# Designing an antibody Fv against a GYD domain-containing protein

The target is a GYD domain-containing protein from Nitrososphaerota.

Target sequence: MSSSHKLFGIFAIHSPESCPLNNAKSKEVFKEIHNKLQSNAVKYGVQEINGFYMSVLEHEWVILVKSNSAHDIEQLCIESGISSFNTVKIVPLTDYHDVLNRINQNQ

Starting Fv, numbered sequentially along each chain: VH: EVKLVESGGDLVKPGGSLKLSCAASGFTFSEKFMSWVRQTPDKRLEWVATILQDDDEIYYPDSVKGRFTISRDNAKNTLYLQIDSLKSEDTAIYFCARHLNLTVMGYWGQGTSVTVSS VL: DIVMTQSPATLSVTPGDRVSLSCRASQTITNYLHWYQQKSHESPRLLIKFADELLSGIPSRFSGSGSGSDFTLSINSVEPEDVGVYYCQNDQKMSYTFGGGTKLEIK

Folding the sequences together gives this model.
């Protein structure tokens, strides 16, 4: 199962007051964030960025990345500016079928 | 539809210079990493340059460092490769490649032929 | 630099055969190992990324396996359209090394 822990979810939440739609400083960070995220992902050895999604009304971002190092993902978030106005969780994710296969093998 | 069209390949003498171009369409060019890979007459593939979204982050193998310059014009959706001090070993078909996500080269053009001959 | 050695250089098979193509790295590497197919007069086509991840649209008869220094591309039932040269490629943070290729041909 350790080799199947390559996917991480980055869950980033901000206040309505700091939202890029409502805040000039956050807007400037947001305008650069796509390019910074990709170049910093290479710098920190992130394999892929598998999605970058936003719930506008919930003020929450979901970024899916493949990496073997939560520390590298932390640095990615800091240097890309994500954490400048978001509280961030970095959560390892496992595919359903990998979990199913482990359950079936343990029987 | 992703499309990459290389041009500028020619017959040149050793010590000369050449500039290759790659016209890109079917995707947001400014958001994608791009590479040049060459295939020598013996069919070996050799990576020669990579550029990220702008000209700040560029990678070369030691074999071509100092002679090859990759660049891009995001307004013209065009990737370039400047080759200086050409050597016979630079004879190859040069492919333009768009990265799939970060590091993986997912889409390739048809190539442009460079021949270095005295 | 890491040297990627592919074997055999040429593989002559009958349609329906199961085949395995070997790729060996000169030292232990991560799963940043990719496989390409190049048909005659065409550019390379990505088949497998990260050792075992099959690209969308690639037939399921293709698979990849291996870790460390030894990697394998398998075709479980060769078809005539599979004729071509197969290359492995190591990817070390934007430093790329290709193997010499294996030519697959039909008897």

All structures and binding effects here are computed predictions, not experimental measurements.

## The strand around Glu48

Trial 1. Heavy-chain H:Asn101 rests against target Glu48 and hydrogen-bonds to the Ile49 backbone, while light-chain L:Phe50 covers Gln47 and Glu48 (target residues carry no prefix). Assume H:N101D + L:F50H is introduced. Is binding predicted to drop?

Result: Yes, sharply, and the pair is discarded. No reliable bound arrangement emerges. A new negative charge beside Glu48 and a smaller, more polar ring could each contribute.

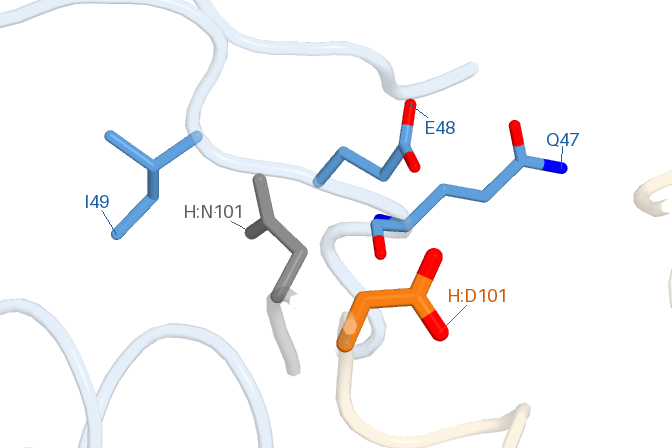
H:N101D overlaid on the earlier pose near Gln47, Glu48 and Ile49, with the old side chain gray, the new one orange and target residues blue. These views use one predicted model apiece and draw its polar contacts as dashes; the discussion ignores those that don't recur across predictions.

Trial 2. H:Asp55 has no stable target contact. L:Tyr32 lies against Gln47 and hydrogen-bonds to the Gly45 and Gln47 backbone, and L:Phe50 covers Gln47 and Glu48. Does H:D55N + L:Y32W + L:F50W leave binding unchanged?

Result: No, predicted binding goes up, and this becomes the best design so far. L:Trp32 trades the backbone bonds for packing against Gly45 and Gln47. L:Trp50 keeps the old contacts and adds a hydrogen bond to Glu48. L:Lys93 now meets Gly45, while H:Asn55 stays unengaged. Broader rings may cover the strand better, though no change is isolated.

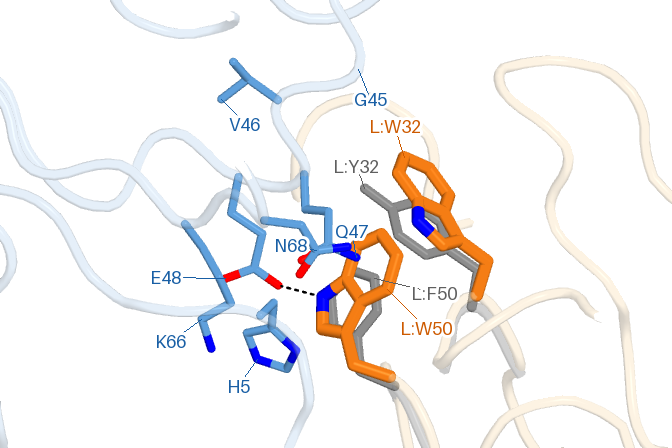
L:Y32W + L:F50W beside Gly45, Gln47 and Glu48.

Trial 3. L:Trp50, in CDR-L2, lies over Gln47 and Glu48 and hydrogen-bonds to the latter. What is the expected binding outcome of L:W50R?

Result: Probably much weaker binding, so tryptophan stays. The Fv cannot be placed with confidence. Arginine could in principle pair with Glu48, but this site appears to value a broad, mostly nonpolar ring above an opposite charge.

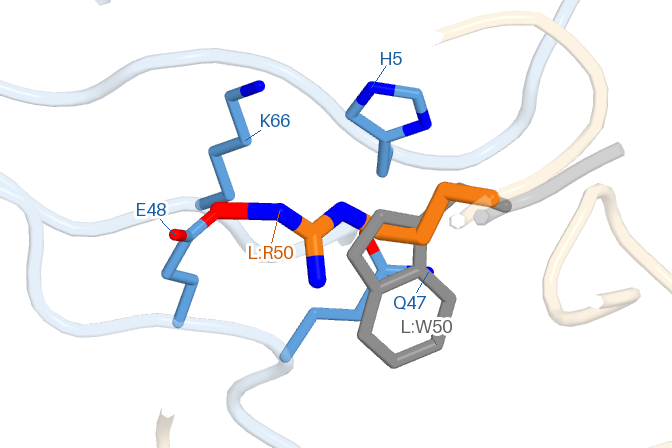
L:W50R with His5, Gln47, Glu48 and Lys66.

Trial 4. H:Leu102, in CDR-H3, sits between the target helix (Gln38, Ala41, Val42) and strand (Glu48, Ile49). L:Asn31 hydrogen-bonds to Gln47, which L:Trp50 covers along with Glu48. What is the verdict on H:L102K + L:N31H + L:W50T?

Result: Strongly detrimental in the prediction, and not kept. No dependable complex is found. Burying a lysine and removing a large ring are both plausible costs, inseparable here from the histidine's effect.

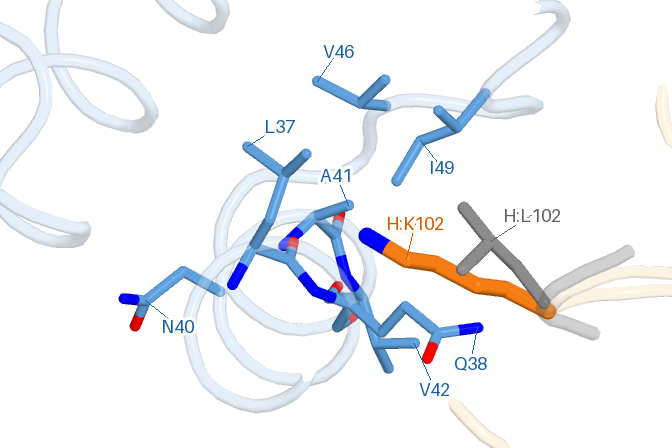
H:L102K overlaid on the earlier pose among Gln38, Ala41, Val42 and Ile49.

## The helix and its neighboring loop

Trial 5. H:Gln53, in CDR-H2, hydrogen-bonds to Gln38 on the helix. What is H:Q53M likely to do to binding?

Result: It is predicted to enhance it, and is carried forward. H:Met53 lies against Asn35 and Gln38, and H:Glu57 gains a hydrogen bond to Ser39. Even polar residues offer carbon surfaces, and fitting along them may be worth more than a hydrogen bond that competes with water.

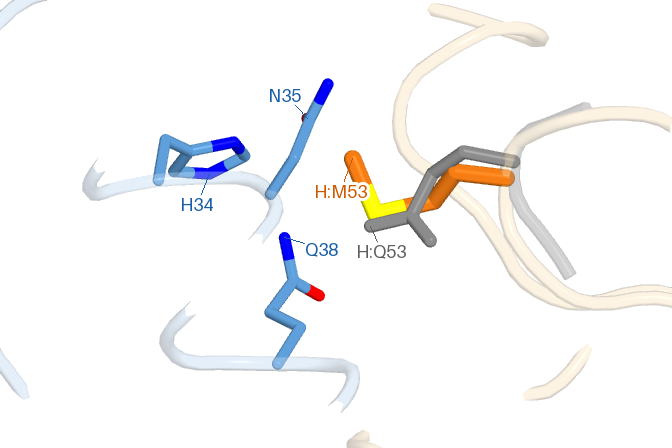
H:Q53M beside His34, Asn35 and Gln38.

Trial 6. H:Met53 touches Asn35 and Gln38, and L:Trp32 touches Gly45 and Gln47. Assume H:M53T + L:W32R is introduced. Is binding predicted to drop?

Result: No, it is predicted to stay about level, and the best design so far stands. H:Thr53 hydrogen-bonds to Asn35, L:Arg32 bonds to the Gly45 backbone, and H:Leu52 settles against Ser39. The new contacts may offset the lost packing, or one change may mask the other.

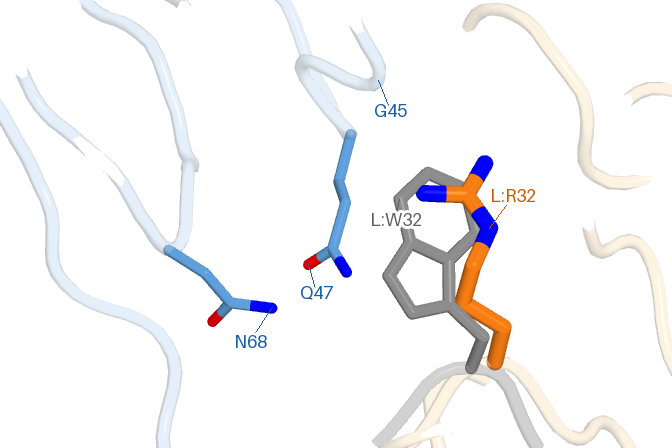
L:W32R near Gly45, Gln47 and Asn68.

## Across the helix and strand

Trial 7. H:Leu102 contacts Gln38, Ala41, Glu48 and Ile49. L:Glu53 forms a salt bridge with Lys66 but lies near the similarly charged Glu48. Does H:L102D + L:E53Y leave binding unchanged?

Result: No, predicted binding falls steeply, with no trustworthy pose, and both changes are dropped. Aspartate would put a negative charge in a partly nonpolar site beside Glu48, and tyrosine cannot form the salt bridge. Either could be responsible.

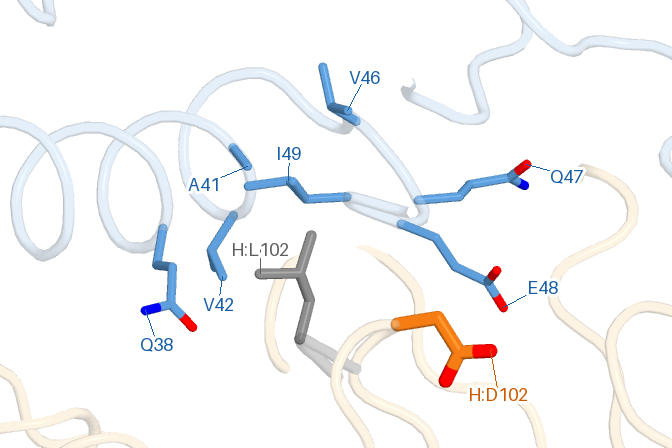
H:L102D overlaid on the earlier pose among Gln38, Ala41, Glu48 and Ile49.

Trial 8. H:Glu57, in CDR-H2, hydrogen-bonds to Ser39. What is the expected binding outcome of H:E57D?

Result: Probably unchanged binding, so the best design so far stands. The shorter aspartate only grazes Ser39, while H:Leu52 comes into contact with that serine. The hydrogen bond seems either minor or easily compensated.

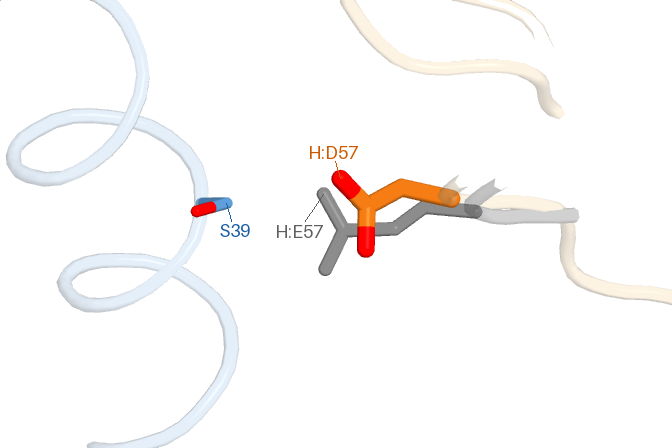
H:E57D beside Ser39.

Trial 9. H:Leu52 only brushes Ser39, and L:Asp52 skims Ser2, Ser3 and Ser4. H:Leu102 nestles among Gln38, Ala41, Glu48 and Ile49. What is the verdict on H:L52V + H:L102W + L:D52A?

Result: Highly detrimental to predicted binding, and set aside. The Fv finds no convincing position. Tryptophan may be too bulky for the space between helix and strand, although the other changes could share the blame.

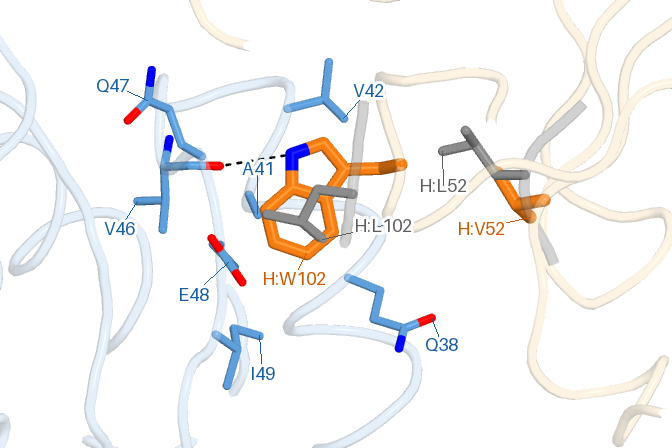
H:L102W + H:L52V with Gln38, Ala41, Val42 and Ile49.

Trial 10. H:Phe33, in CDR-H1, rests on Gln38 and Val42. H:Leu102 spans helix and strand, and L:Asn31 hydrogen-bonds to Gln47 and Asn68. What is H:F33M + H:L102A + L:N31G likely to do to binding?

Result: It is expected to diminish it greatly, and is not kept. No reliable complex emerges. Removing a ring, most of the leucine side chain and a hydrogen-bonding amide together probably strips away too much interface.

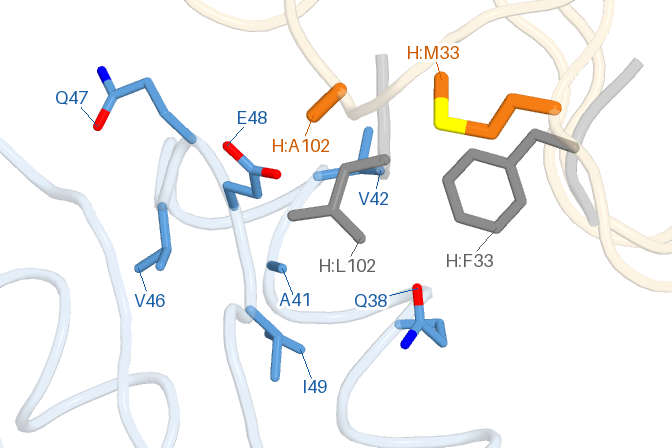
H:L102A + H:F33M with Gln38, Ala41, Val42 and Ile49.

Trial 11. H:Leu102 contacts Gln38, Ala41, Glu48 and Ile49, while L:Thr30 scarcely reaches Asn68. Assume H:L102I + L:T30H is introduced. Is binding predicted to drop?

Result: No, it is predicted to stay about level, and the pair is not adopted. H:Ile102 keeps leucine's partners and adds Val42 and Gln47, and H:Leu52 meets Ser39. L:His30 has no lasting contact, and L:Asn31 loses its bond to Asn68. A nonpolar side chain of leucine's size seems tolerated between helix and strand.

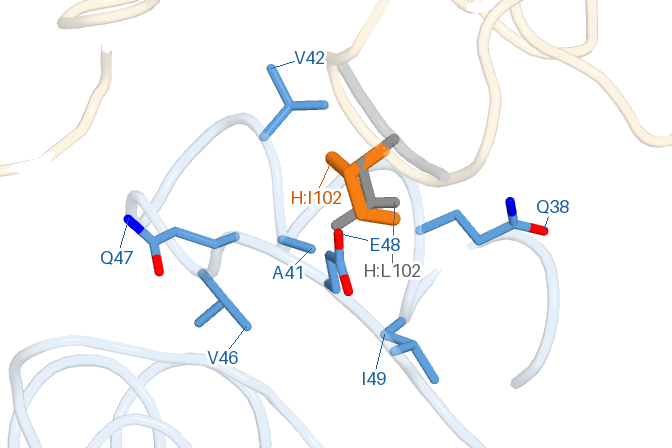
H:L102I among Gln38, Ala41, Val42, Gln47 and Ile49.

## Around Ser39 and the target's N-terminus

Trial 12. H:Glu57 hydrogen-bonds to Ser39, while H:Met105, in CDR-H3, has no stable target contact. Does H:E57D + H:M105I leave binding unchanged?

Result: No, predicted binding rises, making this the best design so far. H:Asp57 only grazes Ser39, and H:Ile105 stays unengaged. Elsewhere, H:Leu52 gains packing with Ser39, H:Met53 with His34 and H:Leu102 with Gln47. Since H:E57D alone is neutral, H:M105I appears to matter, by itself or with the aspartate. Direct contact does not explain this, but it may adjust how the loops sit.

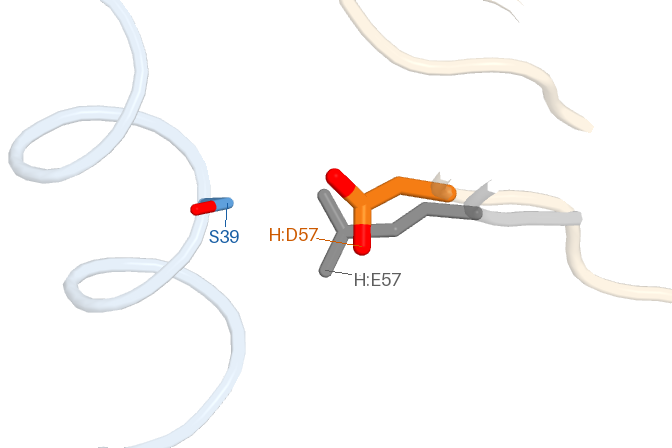
H:E57D next to Ser39.

Trial 13. H:Leu52 now rests on Ser39, and L:Asp52 lightly brushes Met1, Ser2 and Ser3. What is the expected binding outcome of H:L52S + L:D52N?

Result: Probably greatly diminished binding, so neither is kept. Neither new residue holds a target contact. However, H:Asp57 gains a hydrogen bond to Ser39, H:Leu102 adds Val42 and Val46, and L:Glu53 no longer lies close to Glu48. Losing the H:Leu52 packing may hurt, but the contacts do not explain so large a fall.

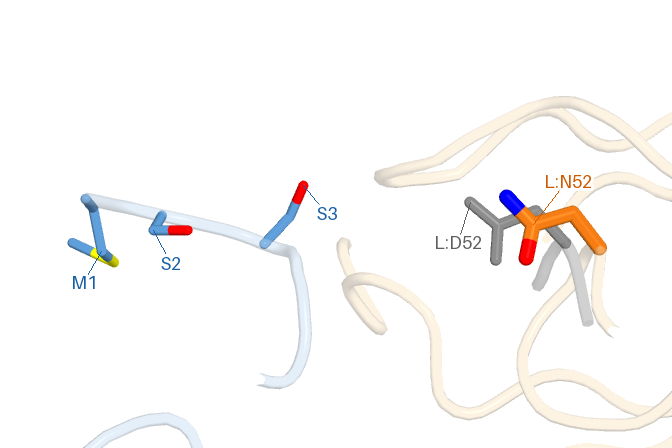
L:D52N near Met1, Ser2 and Ser3.

Trial 14. H:Leu52 lies against Ser39, and H:Leu102 against Gln38, Ala41, Gln47, Glu48 and Ile49. What is the verdict on H:L52I + H:L102I?

Result: Detrimental to predicted binding, so both leucines stay. H:Ile52 touches Val42 instead of Ser39, while H:Ile102 keeps the old partners and adds Val42. His34 loses H:Met53 and gains H:Glu31. Trial 11 suggests that H:L102I is tolerated, so the altered branching of H:Ile52 is the likelier cause, though it is not tested alone.

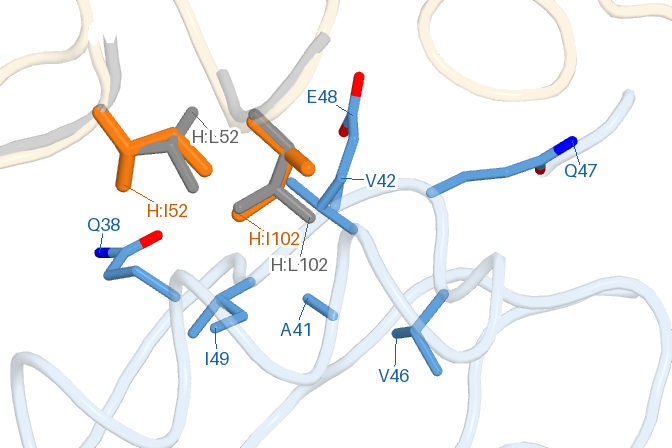
H:L102I + H:L52I with Gln38, Ala41, Val42 and Ile49.

Trial 15. L:Glu53 hydrogen-bonds to His5 and forms a salt bridge with Lys66, close to Glu48. What is L:E53D likely to do to binding?

Result: Little or nothing, by prediction, and glutamate stays. L:Asp53 keeps the salt bridge and remains near Glu48. The His5 bond disappears, while L:Thr30 gains one to Asn68. Either acid seems long enough to serve Lys66.

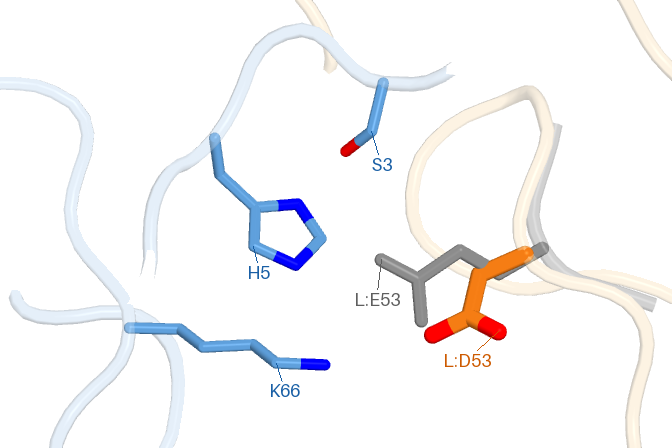
L:E53D with Ser3, His5 and Lys66.

## The whole interface

The best design overall comes from trial 12 and is predicted to bind far better than the start. It carries H:Q53M + H:D55N + H:E57D + H:M105I + L:Y32W + L:F50W.

Final Fv: VH: EVKLVESGGDLVKPGGSLKLSCAASGFTFSEKFMSWVRQTPDKRLEWVATILMDNDDIYYPDSVKGRFTISRDNAKNTLYLQIDSLKSEDTAIYFCARHLNLTVIGYWGQGTSVTVSS VL: DIVMTQSPATLSVTPGDRVSLSCRASQTITNWLHWYQQKSHESPRLLIKWADELLSGIPSRFSGSGSGSDFTLSINSVEPEDVGVYYCQNDQKMSYTFGGGTKLEIK

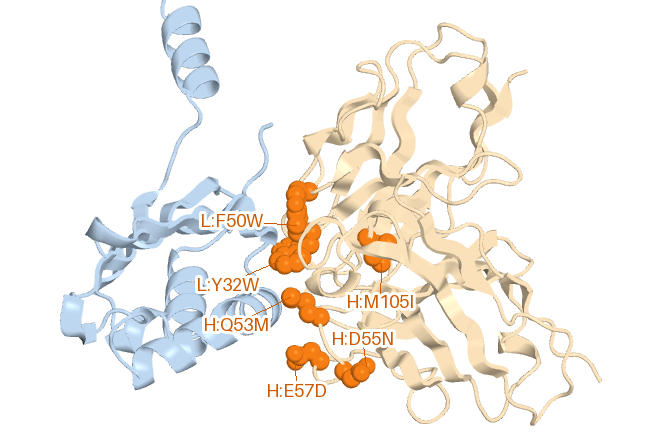
The final complex, with the target pale blue, the binder pale orange and side chains that differ from the start as orange spheres.

The predictions favor a medium-sized nonpolar side chain, H:Leu102, between the target's helix and strand. Along the strand, they favor a broad ring at L:Trp50, accompanied by L:Trp32, whose position seems more permissive. H:Asn101 and L:Asn31 supply hydrogen bonds, L:Lys49 pairs with Glu48, and L:Glu53 or an aspartate there pairs with Lys66.

On the helix, the favored design packs nonpolar side chains against the target: H:Phe33, H:Leu52, H:Met53 and L:Met94, perhaps helped indirectly by H:Ile105.

The predictions argue against arginine in place of L:Trp50. With less certainty, because the changes come in groups, they also disfavor smaller polar residues there, charged, tiny or bulky replacements for H:Leu102, an acid in place of H:Asn101, and replacing H:Leu52.